# Exploring nanobody substitutions against a DNA methyltransferase repair protein

The target is methylated-DNA--protein-cysteine methyltransferase from Bacteroidota.

Target sequence: MVITHIETPLGKMRAAATDEGICLFDFEGRRMMDKIMNRLQAHAGEEIEEGEHFHFKTLEKQINEYFNGERKEFDLPLHLIGTAFQKKVWEGLLTIPYGETRSYKQQSIFLGDVKAIRAVAGANGENGIAIIVPCHRVIGENGNLTGYGGGLPKKKWLLEHEAKHSGKGQGLLFN

Starting nanobody, numbered sequentially along the chain: QVQLVESGGGLVQPGRSLRLSCAASGYSFSVHVMAWYRQAPGKQRELVASIFGSGSTNYADSVKGRFTISRDNGKNTVYLQMNSLKPEDTAVYYCNVYGTDYWGQGTQVTVSS

Structure prediction before any mutation:
Amino acid sequence: MVITHIETPLGKMRAAATDEGICLFDFEGRRMMDKIMNRLQAHAGEEIEEGEHFHFKTLEKQINEYFNGERKEFDLPLHLIGTAFQKKVWEGLLTIPYGETRSYKQQSIFLGDVKAIRAVAGANGENGIAIIVPCHRVIGENGNLTGYGGGLPKKKWLLEHEAKHSGKGQGLLFN
Amino acid sequence: QVQLVESGGGLVQPGRSLRLSCAASGYSFSVHVMAWYRQAPGKQRELVASIFGSGSTNYADSVKGRFTISRDNGKNTVYLQMNSLKPEDTAVYYCNVYGTDYWGQGTQVTVSS
Repeated sequence: MVITHIETPLGKMRAAATDEGICLFDFEGRRMMDKIMNRLQAHAGEEIEEGEHFHFKTLEKQINEYFNGERKEFDLPLHLIGTAFQKKVWEGLLTIPYGETRSYKQQSIFLGDVKAIRAVAGANGENGIAIIVPCHRVIGENGNLTGYGGGLPKKKWLLEHEAKHSGKGQGLLFN
Repeated sequence: QVQLVESGGGLVQPGRSLRLSCAASGYSFSVHVMAWYRQAPGKQRELVASIFGSGSTNYADSVKGRFTISRDNGKNTVYLQMNSLKPEDTAVYYCNVYGTDYWGQGTQVTVSS
């Protein structure tokens, strides 16, 4: 497992990869980064060091296309590292289309357990692959943004960016 | 780009079995929810089955106990085993990456005596 940093319009992001795929892509200074890194460290069983990987080149290309409004779907290998429940929640996030949103309740229903809303919200917050695994697309029942590891301004920006380029939400505003 | 190619359709008698395959593009689908849909003439396309990367499955009530969705992540392939086929199962069957516009071309399944 190797790490690098990628500059984006929303700031510097940390990325990690295994040969299987990208296992981390998240904002530097996000809330609970240490918890996410501890999970990755435990999986690796060794020191995680800066290095090069082919997956980083693909990631950088596709994320630049995303920020330019040119990419709506990501086409790169992902390595989800977490509990079975976390991975199921994150796989469920990947079903939320570009420019669309889902409530926490709707996500829990999709996953087959409407009473797991708090656990689903917890797993969303522990997603280490921002943007590509789209936890920013999950909002409150009333449309409130509620929370985001990178902060609500970044969540709002991502939602408005996608709405603008999807052709669905000209002039949509998120609170 | 994601490409999906279905195969394994055909004409079969009621009560027989078919196995559909959907070969996906050259990157790993291990984390994606994959789905089979079908569309009968004059009807809307309907979800038949879905499978999470982690292996959790869902089925339409009309196929529960008869159809089994499975995947081989090493081959980037998803399968639909269709047992005890009925005339009502006659449709074009489509593979889809759930929640996206990525669809296969479809494969015809015809169940008739």

All structures and outcomes here are computed predictions, and none has been checked by experiment.

## G99D

The first mutant places aspartate at the binder's CDR3 residue G99, which grazes target T95 and P97. When evaluated, G99D greatly hurts predicted binding, so the starting design remains the baseline.

The mutant has no reliable placement on the target. A charged side chain probably fits poorly where glycine sits so close, or the loop may need glycine's flexibility.

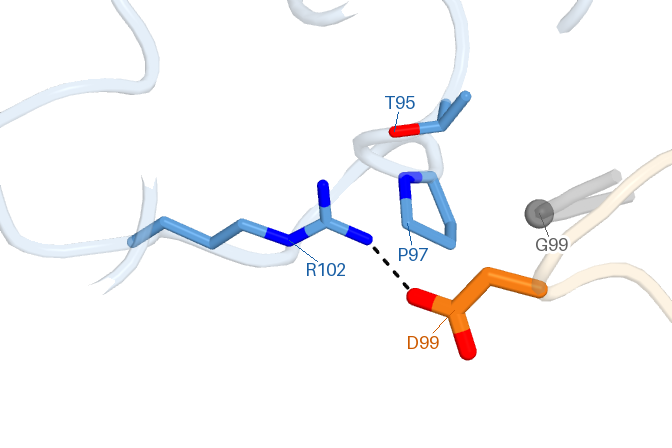
G99D with target T95, P97 and R102, with the old residue in gray, the new side chain in orange and target residues in blue. These views use one predicted model apiece and draw its polar contacts as dashes; the description keeps to bonds found in a majority of the models.

## G53R

In CDR2, the backbone of G53 hydrogen-bonds to target E91. The G53R mutant's predicted affinity falls sharply, and the baseline stands.

No convincing complex emerges. Arginine could in principle pair with the glutamate, but it may be too bulky for a site where the backbone itself meets the target.

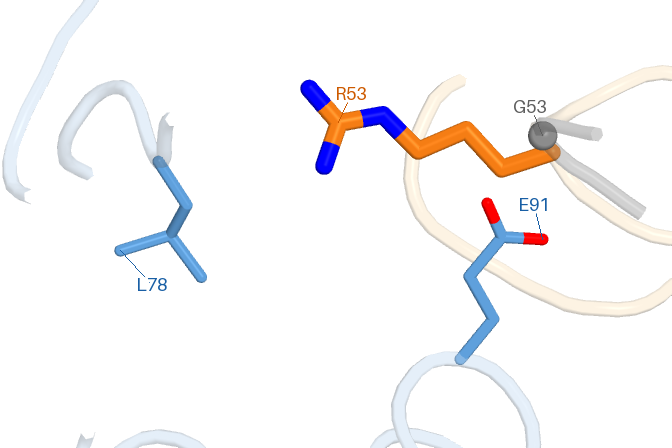
G53R with target L78 and E91.

## Y98W

The CDR3 residue Y98 rests against target T95 and F110. Introducing Y98W leaves predicted affinity about unchanged, so tyrosine stays.

Tryptophan meets the same two residues, while binder D101 now lies near the like-charged target E73. A larger ring apparently offers no net benefit.

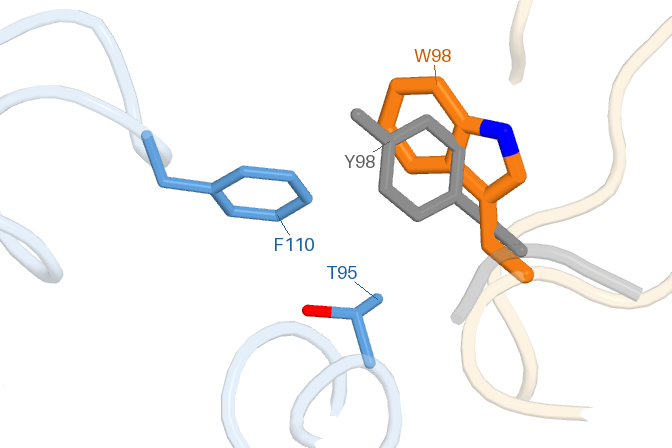
Y98W with target T95 and F110.

## H32R

H32, in CDR1, has no consistent contact with the target. For this binder, H32R is predicted to help binding, and the mutant becomes the baseline.

Arginine hydrogen-bonds to the backbone of target F74 and lies against target L94. Its reach probably explains the gain: the long hydrocarbon stem offers packing surface, while the tip can donate hydrogen bonds to an exposed carbonyl.

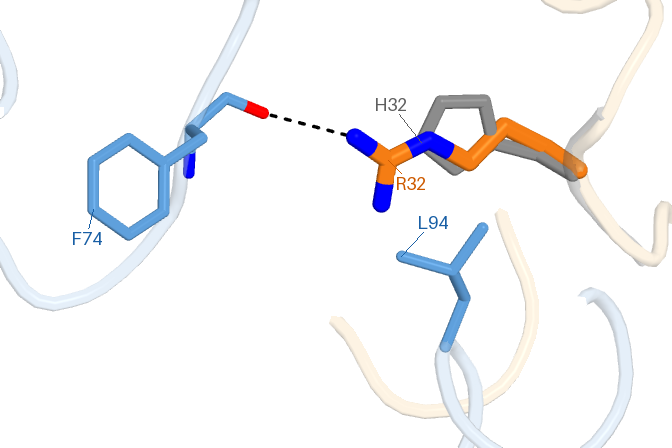
H32R with target F74 and L94.

## F52I

The ring of F52, in CDR2, nestles among target K88, E91, F110 and L111. F52I leaves the binder's modelled hold far looser than the baseline's and is dropped.

The mutant's position on the target becomes uncertain. Isoleucine is also hydrophobic, but its shorter, branched side chain probably cannot cover the surface that a flat ring spans.

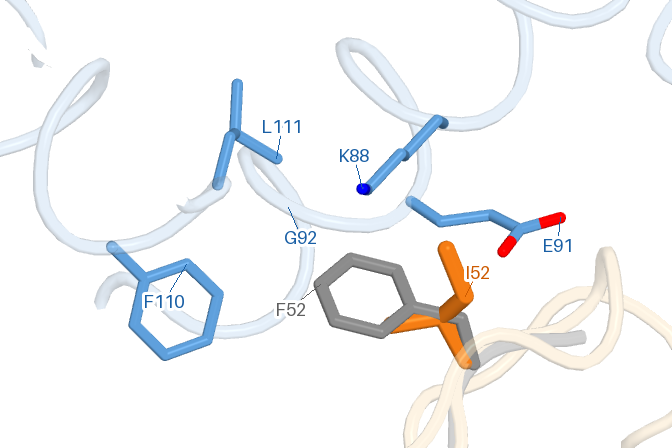
F52I, laid onto the earlier design's pose, with target K88, E91, G92, F110 and L111.

## D101N

D101, in CDR3, holds a negative charge close to that of target E73. Predicted binding strength for D101N seems level with the baseline, which keeps aspartate.

Asparagine only brushes E73. Removing a possible repulsion appears insufficient when no firm contact takes its place.

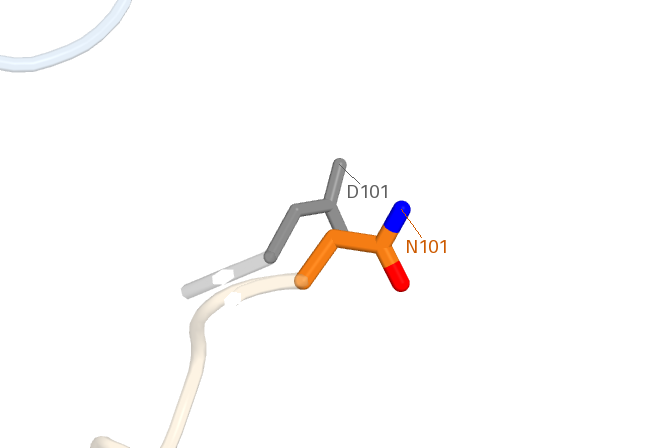
D101N, with no target residue near enough to be drawn.

## V33Y

The small CDR1 residue V33 sits against target T95. Evaluating V33Y shows that it severely hurts predicted binding, so valine stays.

There is no dependable bound structure to inspect. A plausible reading is that the space suits valine and cannot accommodate a tyrosine ring.

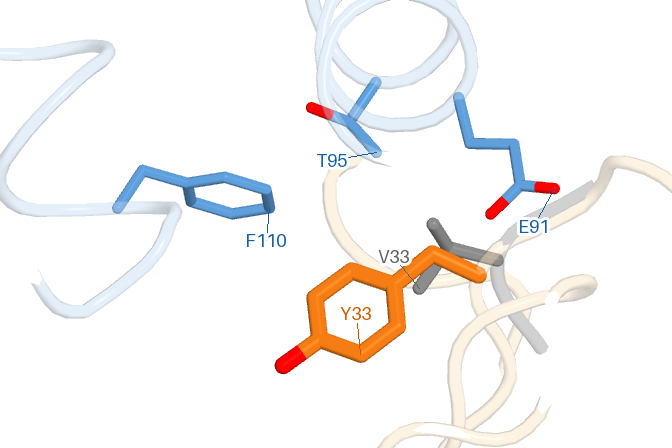
V33Y with target E91, T95 and F110.

## S56T

S56, in CDR2, hydrogen-bonds to target K88. The S56T mutant's predicted affinity is maintained, and the baseline does not change.

Threonine leans against K88 instead of hydrogen-bonding to it, apparently trading one modest contact for another.

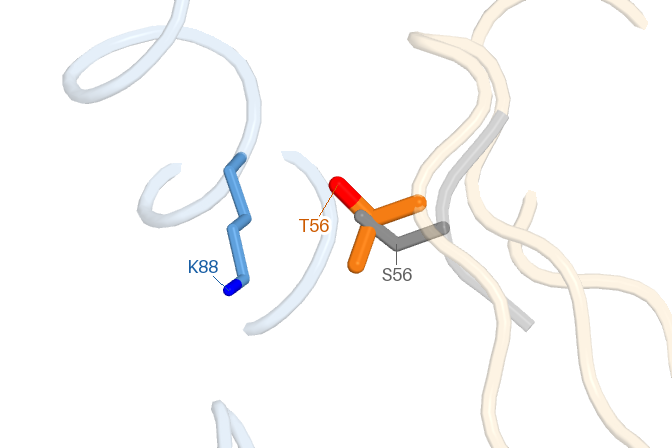
S56T with target K88.

## V31I

In CDR1, V31 meets a hydrophobic patch formed by target L78, L80 and L94. Introducing V31I leaves computed affinity essentially unchanged, so it is not carried forward.

Isoleucine touches the same leucines. Nearby, binder Y27 gains contact with target L76 and P77, and binder S28 hydrogen-bonds to the backbone of target L78. The contacts do not explain why these additions bring no benefit.

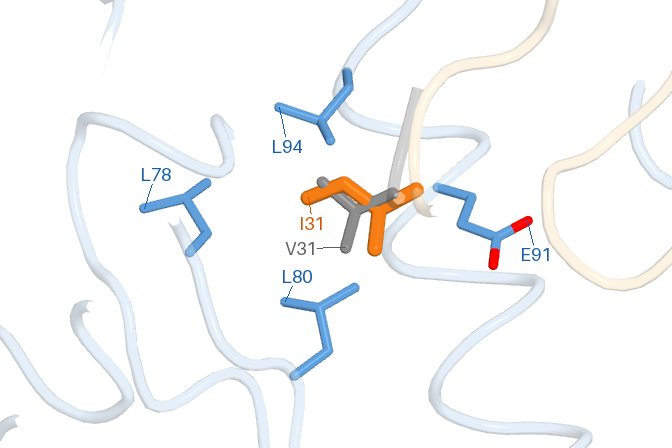
V31I with target L78, L80, E91 and L94.

## Y98K

This mutant puts lysine in place of the CDR3 tyrosine that lies against target T95 and F110. Y98K is predicted to help binding and joins H32R in the baseline.

Lysine keeps both contacts. Binder V33 additionally reaches target E91, while binder V31 loses touch with target L94. An aromatic ring is evidently dispensable here. A flexible, positive side chain may suit a site with several acidic residues, although no new salt bridge appears to support that idea.

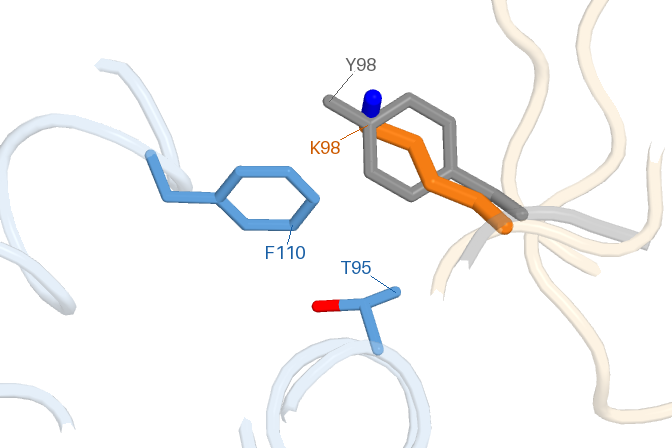
Y98K with target T95 and F110.

## F52I with H32R and Y98K

In the updated baseline, CDR2's F52 still contacts target K88, E91, F110 and L111. F52I makes the predicted grip much looser and is rejected again.

As before, the mutant finds no well-defined binding position. The same loss in both backgrounds strengthens the inference that the ring's size and shape matter.

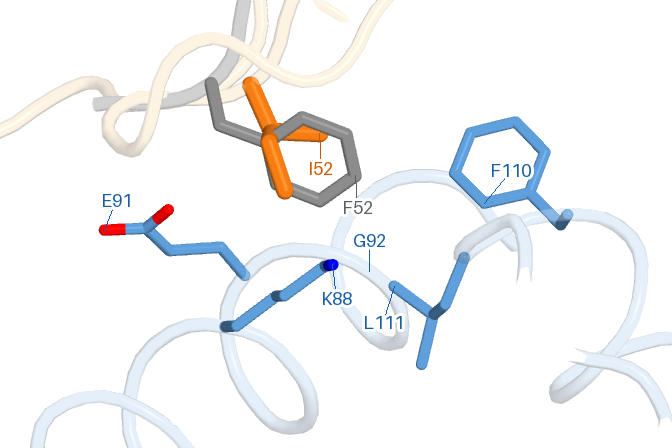
F52I with target K88, E91, G92, F110 and L111.

## R32P

R32, in CDR1, hydrogen-bonds to the backbone of target F74 and touches target L94. Predicted binding strength for R32P seems far lower than the baseline's, so arginine stays.

Proline contacts target E91, L94 and T95, and the binder shifts. Binder S28 and F29 engage target D75, and binder N58 hydrogen-bonds to the backbone of target L111. Meanwhile, binder Y27 leaves D75, and binder V31 leaves target L78 and L80.

Proline cannot donate arginine's hydrogen bond, and it constrains the loop. The new contacts probably fail to make up for losing both that bond and the leucine patch.

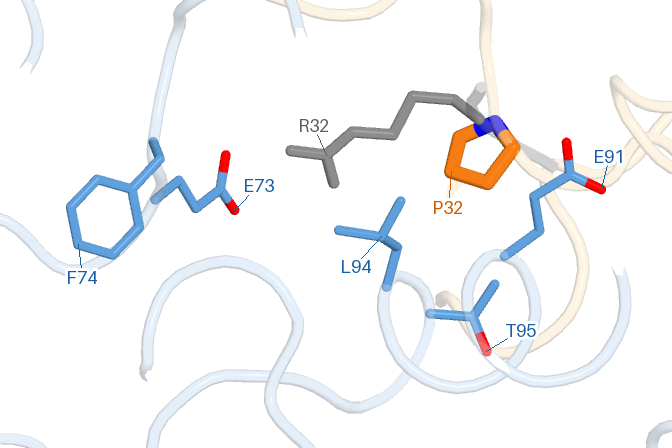
R32P with target E73, F74, E91, L94 and T95.

## K98R

K98, in CDR3, lies along target T95 and F110. When evaluated, K98R neither helps nor hurts predicted binding, and lysine is retained.

Arginine preserves both contacts. Tryptophan matches tyrosine here and arginine matches lysine, which suggests a preference for a long, positive side chain of either kind.

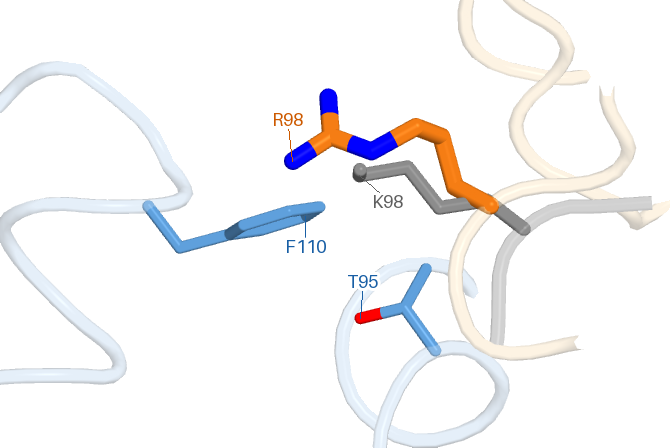
K98R with target T95 and F110.

## D101S

In the current baseline, CDR3's D101 makes no persistent target contact. The D101S mutant's predicted affinity increases, and it becomes the baseline.

Serine hydrogen-bonds to target E73 through both its backbone and its side chain, while binder T100 loses contact with E73. Asparagine also removes the charge but brings no gain, albeit in an earlier baseline. The benefit therefore probably comes from a small hydroxyl side chain that allows these bonds to form.

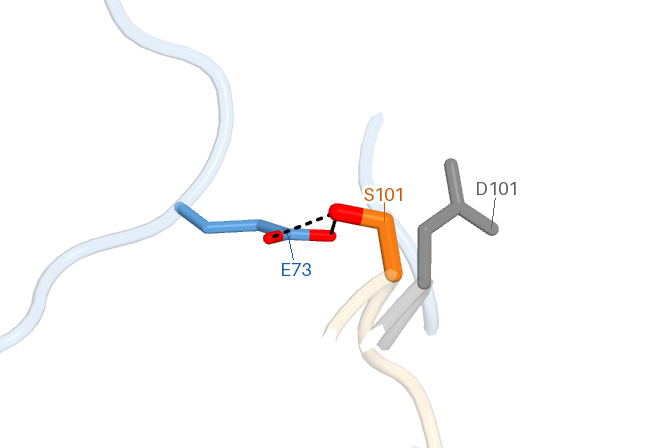
D101S with target E73.

## G53S

CDR2's G53 contributes a backbone hydrogen bond to target E91. Introducing G53S leaves expected affinity about the same, so glycine remains.

Serine keeps that bond and adds one through its hydroxyl, but binder S54 loses its backbone bond to E91. These changes may cancel. Set beside G53R, the result suggests that this position has room for only a small residue.

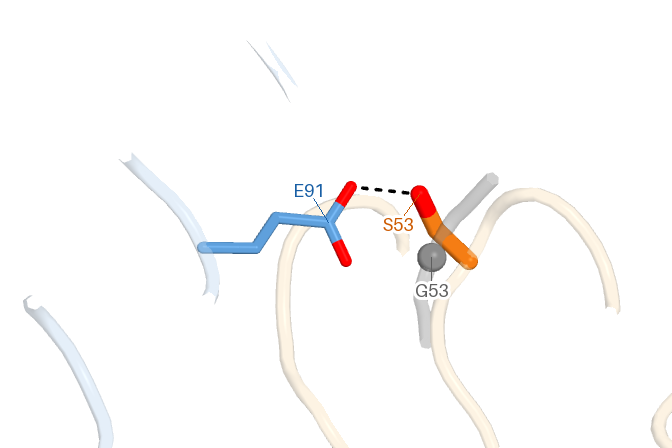
G53S with target E91.

## S56D

S56, in CDR2, now only skims target K88. For this binder, S56D is predicted to be binding-neutral and is not adopted.

Aspartate rests against K88 and forms a salt bridge with it. The cost of drawing both charges away from water may offset their attraction. As with threonine, changing the contact with K88 seems to matter little.

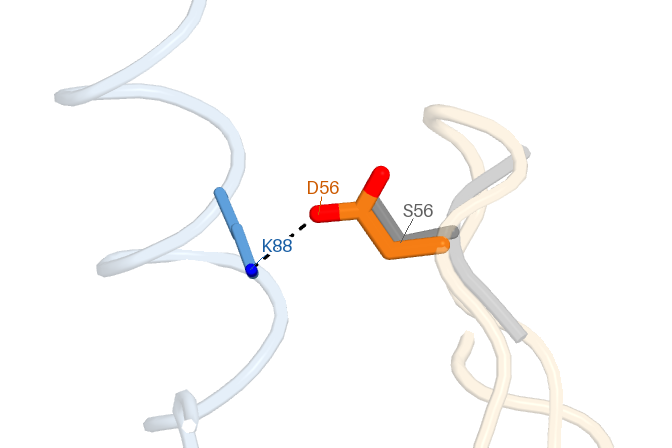
S56D with target K88.

## Y27W

Y27, in CDR1, lies against target D75. Y27W leaves the modelled hold much as it is, and the baseline keeps tyrosine.

Tryptophan contacts target P77 instead, and binder R32 loses its contact with target L94. The new packing may roughly balance what is lost.

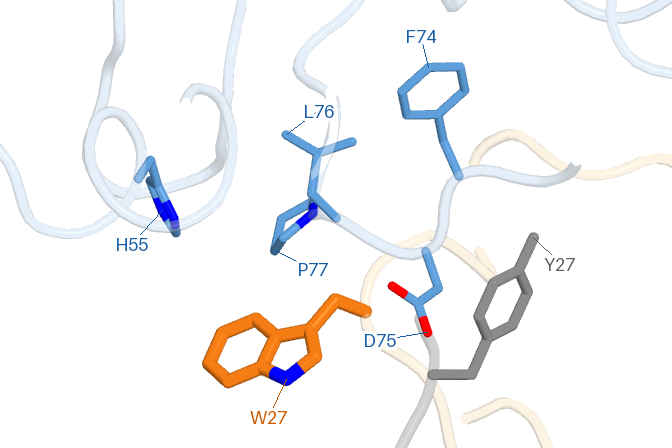
Y27W with target H55, F74, D75, L76 and P77.

## T57A

T57, in CDR2, has no stable partner on the target. Computed binding strength for T57A seems level with the baseline, so threonine stays.

Alanine also makes no lasting contact, which probably explains the tolerance. Elsewhere, binder S56 gains a hydrogen bond to target K88, and binder S54 loses its backbone bond to target E91.

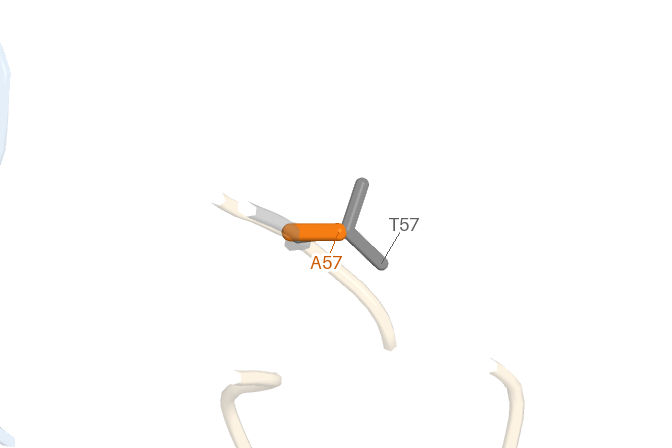
T57A, with no target residue near enough to be drawn.

## The final design: H32R, Y98K and D101S

The best design carries H32R, Y98K and D101S, and its predicted binding is far better than that of the starting nanobody.

Final sequence: QVQLVESGGGLVQPGRSLRLSCAASGYSFSVRVMAWYRQAPGKQRELVASIFGSGSTNYADSVKGRFTISRDNGKNTVYLQMNSLKPEDTAVYYCNVKGTSYWGQGTQVTVSS

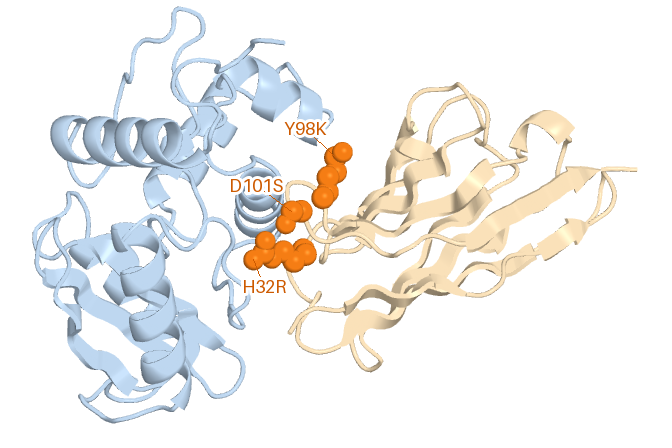
The whole final complex, with the target in pale blue, the binder in pale orange and the H32R, Y98K and D101S side chains as orange spheres.

## What this target wants from a binder

In CDR2, the predictions favor phenylalanine at binder position 52, covering the helical target residues K88, E91, F110 and L111. Beside it, small residues at 53 and 54 bring the backbone within hydrogen-bonding distance of target E91.

In CDR1, they favor valine or isoleucine at 31 against target L78 and L80, and a compact valine at 33 against target E91 and T95. Between them, arginine at 32 reaches target L94 and the backbone of target F74.

In CDR3, they favor a long, positive side chain at 98 against target T95 and F110, glycine at 99, and serine at 101 to hydrogen-bond with target E73.

The changes to avoid are bulky residues at binder positions 33 and 53, loss of the ring at 52, proline at 32 and aspartate at 99. The substitutions tried at binder positions 27, 56 and 57 make little difference, and an added contact, even a salt bridge, does not by itself guarantee better predicted binding.